The target is a putative Se/S carrier protein-like domain-containing protein from Fusobacteriaceae, or possibly one domain of it. The site is a mostly helical surface with several lysines, a hydrophobic patch and a pair of neighbouring asparagines.

Target sequence: MRSETFCLIAADSTHQIMKLEKLILENNIKVRIIPVPKEVTANCGLSIKFDVSDLKKIKSLIQNDNKKDDFDFCLYNVEKSRLKKQITKI

The binder is an antibody Fv, which starts as: VH: QVQLVQSGAEVKKPGSSVKVSCKASGYTFTNYDIHWVRQAPGQGLEWIGVIYTQYGLLAYNQKFKGRATITADKSTSTAYMELSSLRSEDTAVYYCARSDDNVKDPDDFFDVWGQGTLVTVSS VL: QIQLTQSPSSLSASVGDRVTITCSASSSVKYMYWYQQKPGKAPKAWIYKTSNLASGVPSRFSGSGSGTDYTLTISSLQPEDFATYYCQQDTTSPITFGGGTKVEIK

Folding the sequences together gives this model.
Amino acid sequence: MRSETFCLIAADSTHQIMKLEKLILENNIKVRIIPVPKEVTANCGLSIKFDVSDLKKIKSLIQNDNKKDDFDFCLYNVEKSRLKKQITKI
Amino acid sequence: QVQLVQSGAEVKKPGSSVKVSCKASGYTFTNYDIHWVRQAPGQGLEWIGVIYTQYGLLAYNQKFKGRATITADKSTSTAYMELSSLRSEDTAVYYCARSDDNVKDPDDFFDVWGQGTLVTVSS
Amino acid sequence: QIQLTQSPSSLSASVGDRVTITCSASSSVKYMYWYQQKPGKAPKAWIYKTSNLASGVPSRFSGSGSGTDYTLTISSLQPEDFATYYCQQDTTSPITFGGGTKVEIK
């Protein structure tokens, strides 16, 4: 089977993930909510899956919106195939 | 002066590979992404993919995924695009182009283009 | 992927004419981008984010539109405007271009 590559946004708060998803969608960027991978955190939660081609736009949205509160959104690159899954922090 | 200078024209046989270089000068290489775009003779423009030079990440047009390989060498400010399993329909001028990665509202606008590299695939 | 359809595919006009080129997207895009290409040359940056002129572009050029319908307008065509013009979107990957509009001077 072919490999798949995509990016994730994770945060401590499910509420912050949903809020960020809304902002991203309002900026005409298509993303999906998926369960956060176990490799990123032992806790159950949500993450935003997006294509790497939107990375710089999404980083700009996070930076512009994150003026006051110190909610850390962590970004990851995910590469997976039949044999391996590799998650690298950006 | 900002410029992207590409390697010279190539003539290739079907089934072979070609690797085109794109040397950047006059700006900070990691502040801009490098895209690859091709144009078949008398045809329009087709996007191949991009390297996000700041992060070392890649995106490809699905059409070329598995055949196109984009790389960059930060130490020489040079990007490369390799296309394998060449066919006659891959005959085109191949361009590199940059887009600004270090602005408030970033986009994929190609403000500077290389001069183009003609790749001819024939028996 | 988002398809961009330019109209007309070619046109011929006189010096001083007002010229309008359209670019229609198969789904809504945030911005439209435009490039000028002369024969044997690389494309040149022309209009970005729908309505902003790239450096060195004469003020007779303008861009407008929203949603799926965008235009490039030349208010008074000049001989040096002979070229092919391409629209481009960056809303959805892959990046796509229109088929081009060739502008010829009568």

All structures and outcomes here are computed rather than measured, so read every effect on binding as a prediction. Numbering is sequential along each chain, not an antibody scheme. Binder residues carry VH or VL, and the others belong to the target.

In the starting model, target Lys56 forms salt bridges with VH Asp33 and VH Asp108, and target Lys57 pairs with VL Asp90. CDR-H2 covers the hydrophobic patch of target Val52, Leu55 and Ile90. Each step is compared with the reference, meaning the best design so far, and a mutation is carried forward only if it improves on that.

Step 1 is VL p.Ser93Arg, in CDR-L3, and the variant's predicted affinity drops sharply. The serine only grazes target Asp51 and Ser53. An arginine might look like a partner for that aspartate, but the variant cannot be placed reliably on the target. Possibly there is no room for so long a side chain.

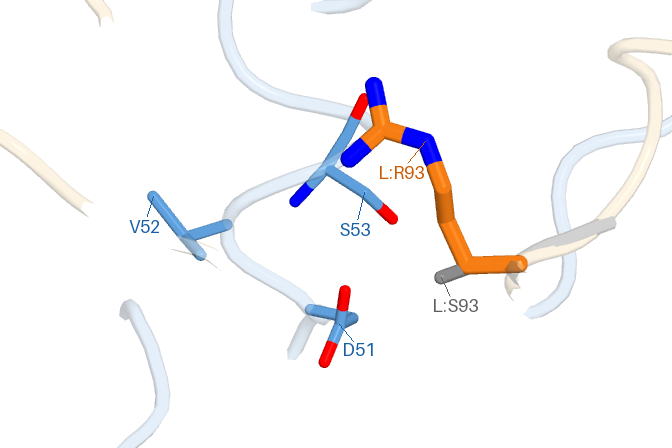
VL p.Ser93Arg overlaid on the reference pose, with the old side chain gray, the new one orange, and target Asp51, Val52 and Ser53 blue. Throughout, dashed lines are the polar contacts of just the one model drawn; the description keeps to bonds found in a majority of the models.

In step 2, the prediction has the VH p.Ser99Tyr variant binding far worse than the reference. This CDR-H3 serine hydrogen bonds to target Lys56, and with tyrosine no dependable binding mode emerges. Both have a hydroxyl, so the likely trouble is the ring crowding the groups around the lysine.

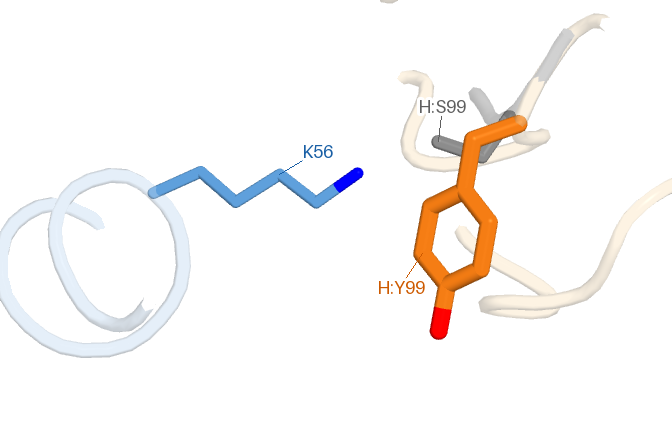
VH p.Ser99Tyr overlaid on the reference pose, with target Lys56.

Step 3 brings VH p.Pro106Ala, and the modelled interaction keeps about the strength of the reference. The CDR-H3 proline rests against target Lys56 and Ser60. Alanine still meets Lys56, and its backbone hydrogen bonds to Ser60. Elsewhere, VH Lys104 reaches target Asn64, while target Lys57 gains a salt bridge from VH Asp108 and packing from VL Asp90. These additions bring no net benefit, so proline stays.

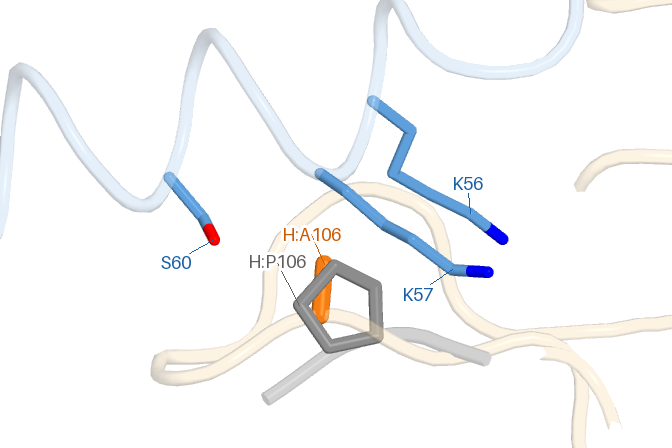
VH p.Pro106Ala with target Lys56, Lys57 and Ser60.

At step 4, VH p.Leu57Ile greatly lowers predicted binding. The CDR-H2 leucine lies against target Val52, Asn77 and Ile90, whereas the isoleucine variant has no trustworthy placement. The two are alike in size and hydrophobicity, which suggests that shape matters: isoleucine branches closer to the backbone.

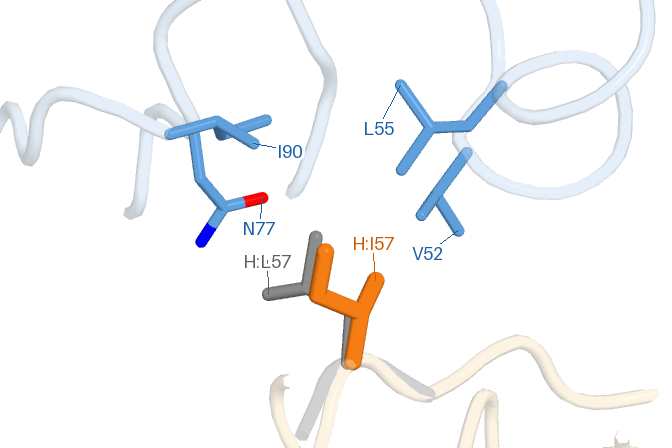
VH p.Leu57Ile overlaid on the reference pose, with target Val52, Leu55, Asn77 and Ile90.

Step 5, VL p.Thr91His, appears detrimental to binding in the model. This CDR-L3 threonine brushes target Asn28, Asp54 and Lys57. With histidine the arrangement of the complex is uncertain, so a poor fit for the rigid ring is only a guess.

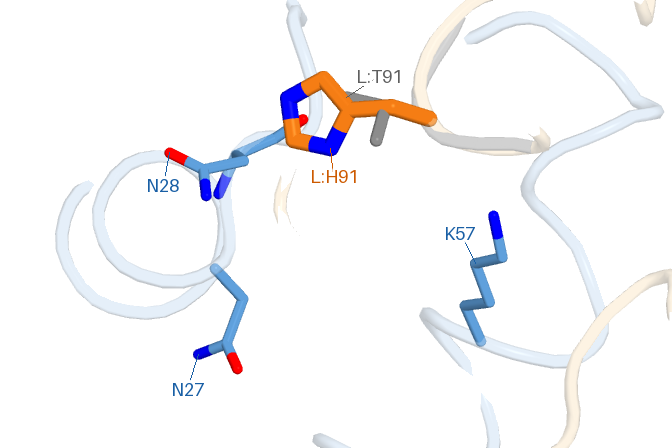
VL p.Thr91His overlaid on the reference pose, with target Asn27, Asn28 and Lys57.

Step 6 is VL p.Ser93Asn, and computed affinity decreases. Serine's light contact with target Asp51 and Ser53 gives way to a poorly defined complex. Asparagine is neutral and polar, so even a modest increase in size may be unwelcome here.

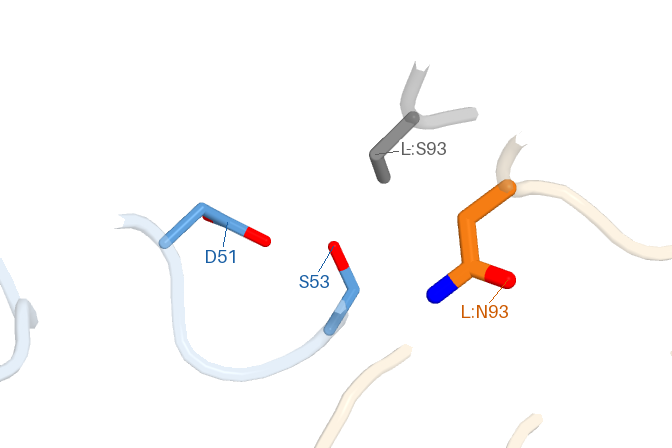
VL p.Ser93Asn beside target Asp51 and Ser53.

In step 7, the VH p.Leu57Asn variant is predicted to bind far worse than the reference. Asparagine roughly shares leucine's outline, but it offers a polar amide where target Val52 and Ile90 had a hydrocarbon partner. No convincing pose results, plausibly because that amide is costly to bury.

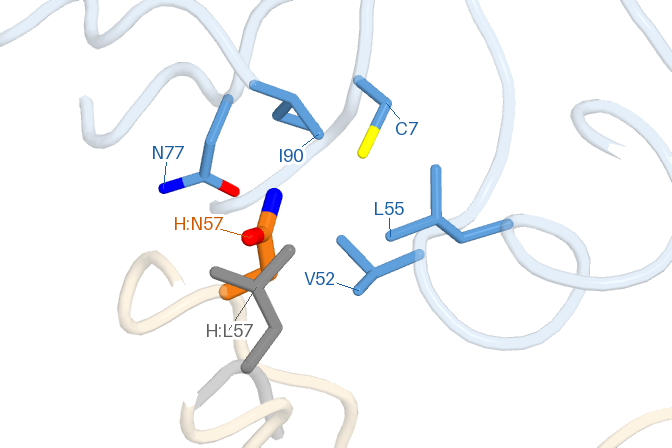
VH p.Leu57Asn with target Cys7, Val52, Leu55, Asn77 and Ile90.

With VH p.Leu57Met in step 8, the modelled interaction loses strength against the reference. The loss is smaller than with isoleucine or asparagine, though the pose is again unreliable. A flexible hydrophobic chain may partly imitate leucine's fit against target Val52, Asn77 and Ile90.

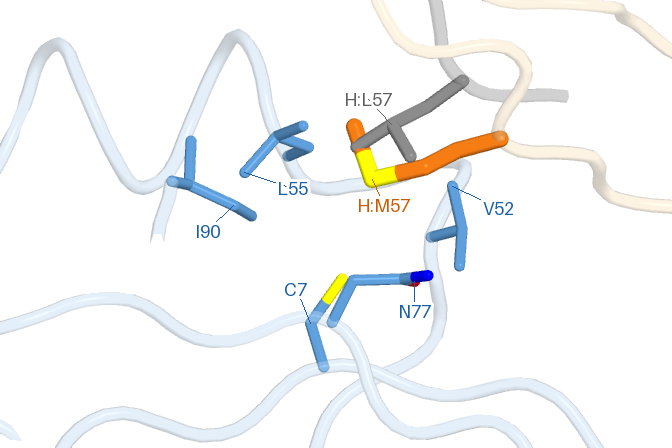
VH p.Leu57Met with target Cys7, Val52, Leu55, Asn77 and Ile90.

At step 9, VH p.Tyr55Gln keeps predicted binding about steady. The CDR-H2 tyrosine lies across target Leu55, Lys59 and Ile90, which glutamine hardly reaches. New contacts elsewhere may compensate: VH Val103 meets target Lys59 and hydrogen bonds through its backbone to Ser60, and the VL Thr91 backbone bonds to target Lys57. The reference retains tyrosine.

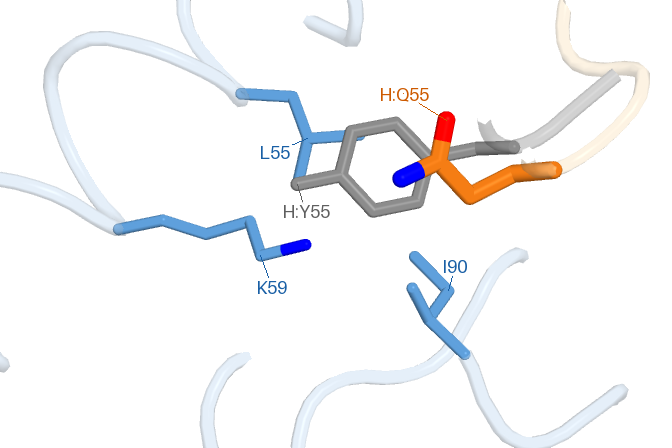
VH p.Tyr55Gln beside target Leu55, Lys59 and Ile90.

Step 10, VL p.Ser93Thr, looks harmful to computed binding. Threonine keeps the hydroxyl and adds only a methyl group, yet the complex becomes uncertain. Serine's faint contacts with target Asp51 and Ser53 do not explain this sensitivity. Tight space or a required loop shape would fit all three replacements.

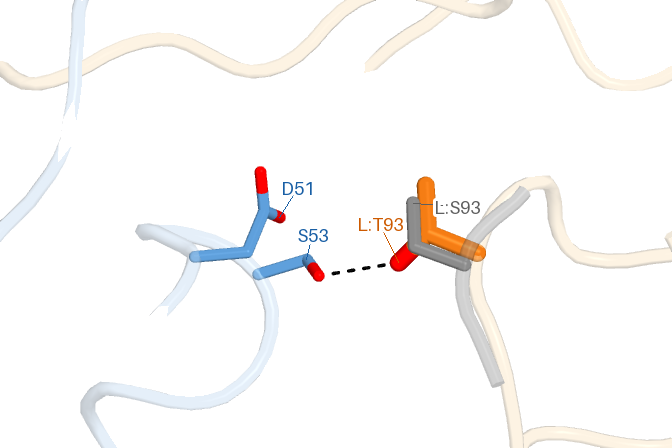
VL p.Ser93Thr with target Asp51 and Ser53.

Step 11 is VH p.Asp33Glu, in CDR-H1, and predicted affinity falls. The aspartate forms a salt bridge with target Lys56, while the glutamate variant settles into no clear pose. The charge is unchanged, so the extra methylene probably puts the carboxylate in a less useful place.

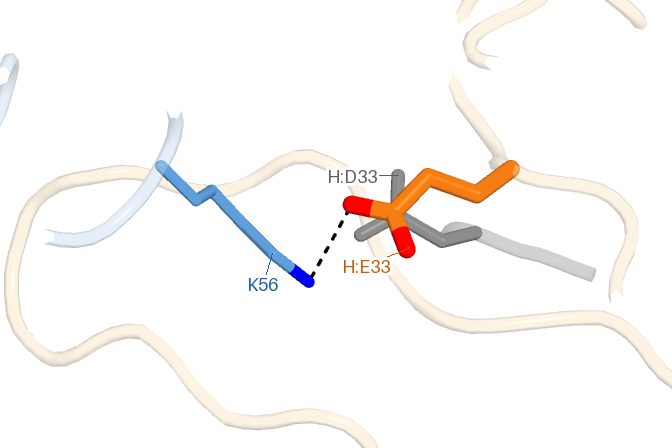
VH p.Asp33Glu beside target Lys56.

In step 12, the VH p.Asp107Tyr variant is expected to bind worse than the reference. This CDR-H3 aspartate hydrogen bonds to target Lys56 through its backbone, which tyrosine could in principle do too, but the variant's placement is doubtful. The ring may disturb the loop, or the negative charge may be missed near the target's lysines.

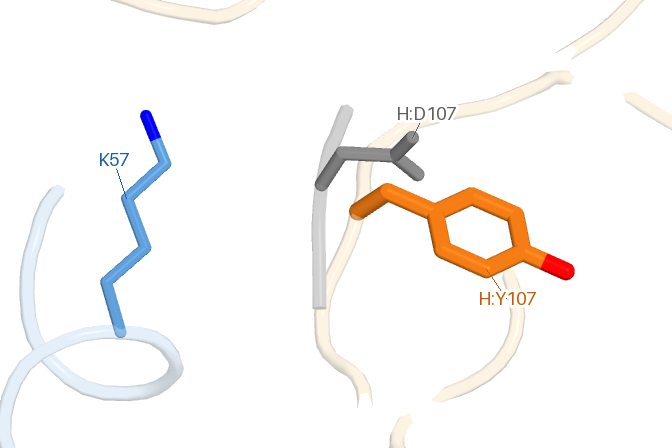
VH p.Asp107Tyr with target Lys57.

Step 13 brings VH p.Ser99Glu, and the computed interaction is weaker than that of the reference. Trading serine's hydrogen bond to target Lys56 for a salt bridge sounds attractive, but no reliable pose supports one. As with tyrosine, size may be the problem, and this lysine already has acidic partners.

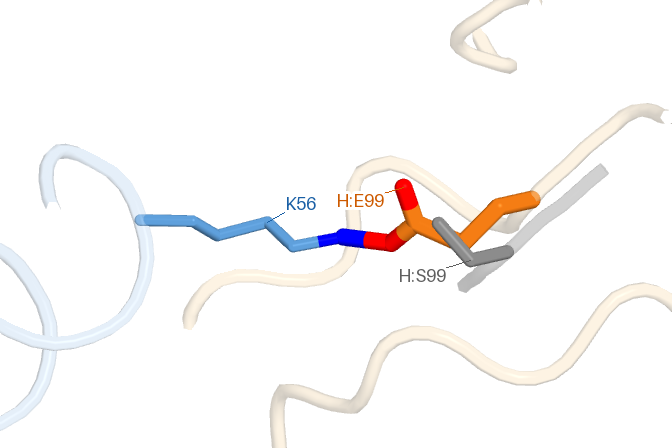
VH p.Ser99Glu beside target Lys56.

At step 14, VL p.Lys30Asn raises predicted binding. The CDR-L1 lysine only skims target Asn27, whereas asparagine hydrogen bonds to the Asn27 backbone and to Asn28. An amide can both donate and accept hydrogen bonds, which plausibly suits this polar patch. The VH Val103 backbone also gains a bond to target Ser60, and VH Pro106 settles against target Lys57. This variant becomes the reference.

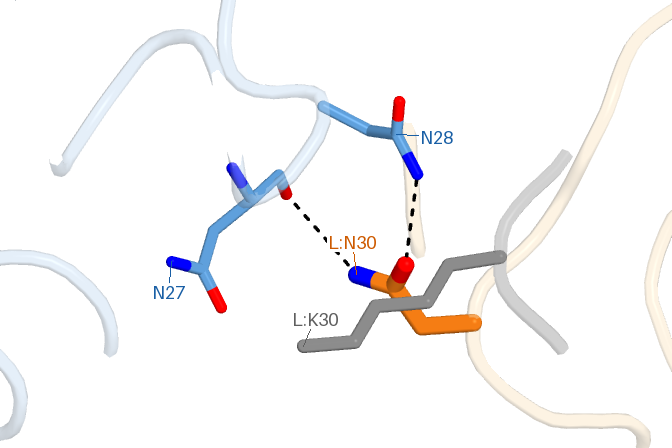
VL p.Lys30Asn with target Asn27 and Asn28.

Step 15, VL p.Thr91Gln, appears beneficial to modelled binding. In the current reference, the threonine's backbone hydrogen bonds to target Lys57. Glutamine bonds to the backbones of target Asn27 and Asn28 and lies against Asn28, while VL Asp90 regains its salt bridge with Lys57. A long, flexible amide seems able to reach groups that histidine may not. The mutation is carried forward alongside VL p.Lys30Asn.

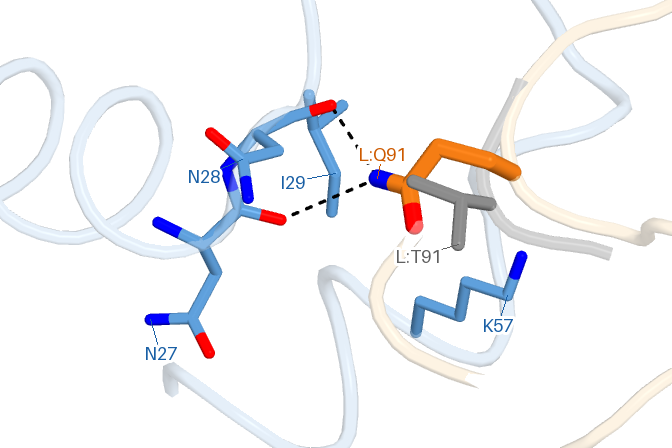
VL p.Thr91Gln with target Asn27, Asn28, Ile29 and Lys57.

Step 16 is VH p.Asp101Ala, in CDR-H3, and predicted affinity increases. By now the aspartate makes only marginal contact with target Lys56, and so does alanine. Elsewhere, VH Leu57 gains packing against target Ile90, and the VL Gln91 backbone bonds to target Lys57. Hydrogen bonds from VH Tyr55 to target Lys59 and from VH Ser99 to Lys56 disappear, as does the salt bridge between VL Asp90 and Lys57. This mixed exchange does not clearly explain the gain, although shedding a poorly paired charge in an acidic loop might help. The variant is the new reference.

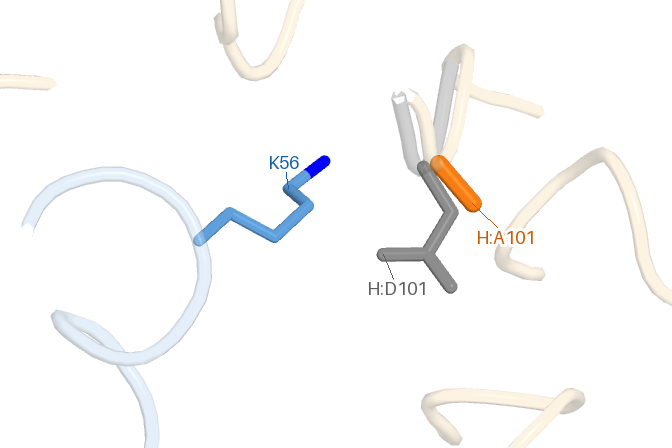
VH p.Asp101Ala beside target Lys56.

In step 17, the prediction has the VL p.Asn30Lys variant binding much like the reference. The restored lysine has no stable target contact, so the hydrogen bond to target Asn28 goes, and VH Pro106 also leaves target Lys57. Asparagine helped in step 14 but seems dispensable in this background, perhaps because VL Gln91 now engages the same patch. The reference keeps VL Asn30.

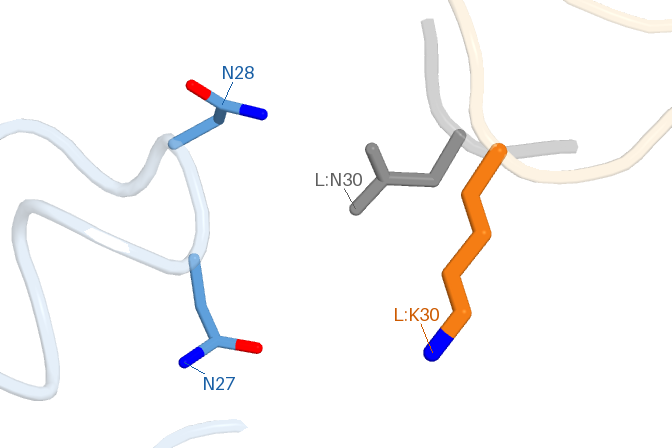
VL p.Asn30Lys with target Asn27 and Asn28.

With VH p.Asp108Phe in step 18, the modelled interaction loses a great deal of strength against the reference. Phenylalanine leans on target Lys56 but cannot reproduce the CDR-H3 aspartate's salt bridge. VH Tyr52 gains hydrogen bonds to the backbones of target Val52 and Ser53, and VH Ala59 meets Val52, while VH Leu57 loses Val52 and VH Pro106 loses Lys57. The missing charge partner for Lys56 is the likeliest cause, and the aspartate stays.

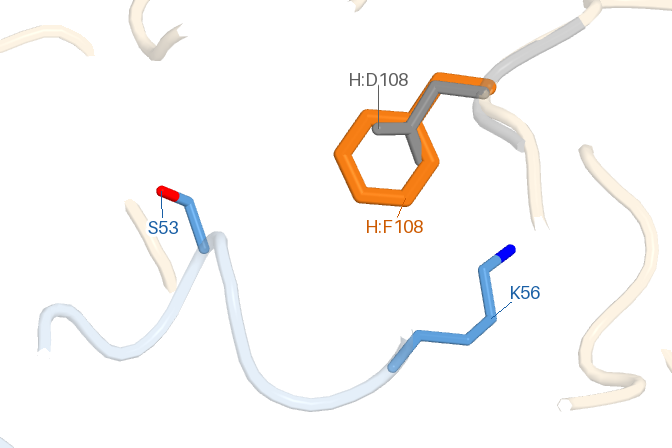
VH p.Asp108Phe with target Ser53 and Lys56.

The best design overall is the step 16 variant, carrying VL p.Lys30Asn, VL p.Thr91Gln and VH p.Asp101Ala. It is predicted to bind far better than the start, and its interface is modelled with confidence.

Its sequence is: VH: QVQLVQSGAEVKKPGSSVKVSCKASGYTFTNYDIHWVRQAPGQGLEWIGVIYTQYGLLAYNQKFKGRATITADKSTSTAYMELSSLRSEDTAVYYCARSDANVKDPDDFFDVWGQGTLVTVSS VL: QIQLTQSPSSLSASVGDRVTITCSASSSVNYMYWYQQKPGKAPKAWIYKTSNLASGVPSRFSGSGSGTDYTLTISSLQPEDFATYYCQQDQTSPITFGGGTKVEIK

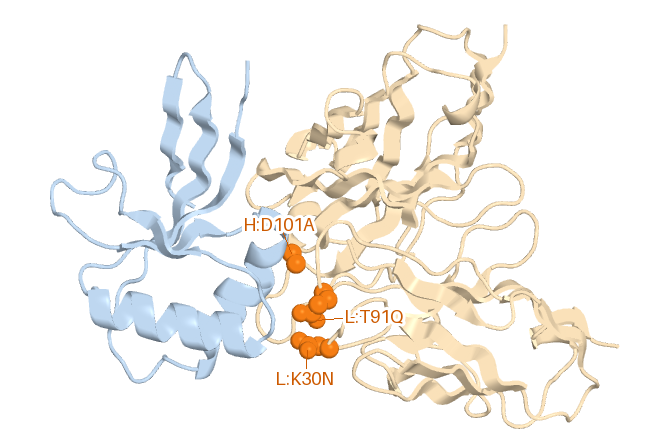
The whole final complex, with the target pale blue, the binder pale orange and the side chains that differ from the start as orange spheres.

The predictions favor a binder organized around target Lys56, with aspartates at VH 33 and VH 108 for salt bridges. CDR-H3 completes that setting with backbone hydrogen bonds from VH Asp100 and VH Asp107 and packing from VH Val103 and VH Pro106. On the hydrophobic patch they favor leucine specifically at VH 57, supported by VH Tyr52 and VH Tyr55. Near target Asn27 and Asn28 they favor neutral amides: glutamine at VL 91 and, less critically in the final background, asparagine at VL 30. There is some latitude at VH 55 and VH 106, where the starting design tolerates glutamine and alanine respectively.

The same predictions argue against enlarging the serines at VH 99 and VL 93, lengthening VH Asp33, or putting aromatic rings in place of VH Asp107 and VH Asp108. They also discourage using acids simply because the site is rich in lysine: glutamate fares worse than serine at VH 99, and alanine fares better than aspartate at VH 101.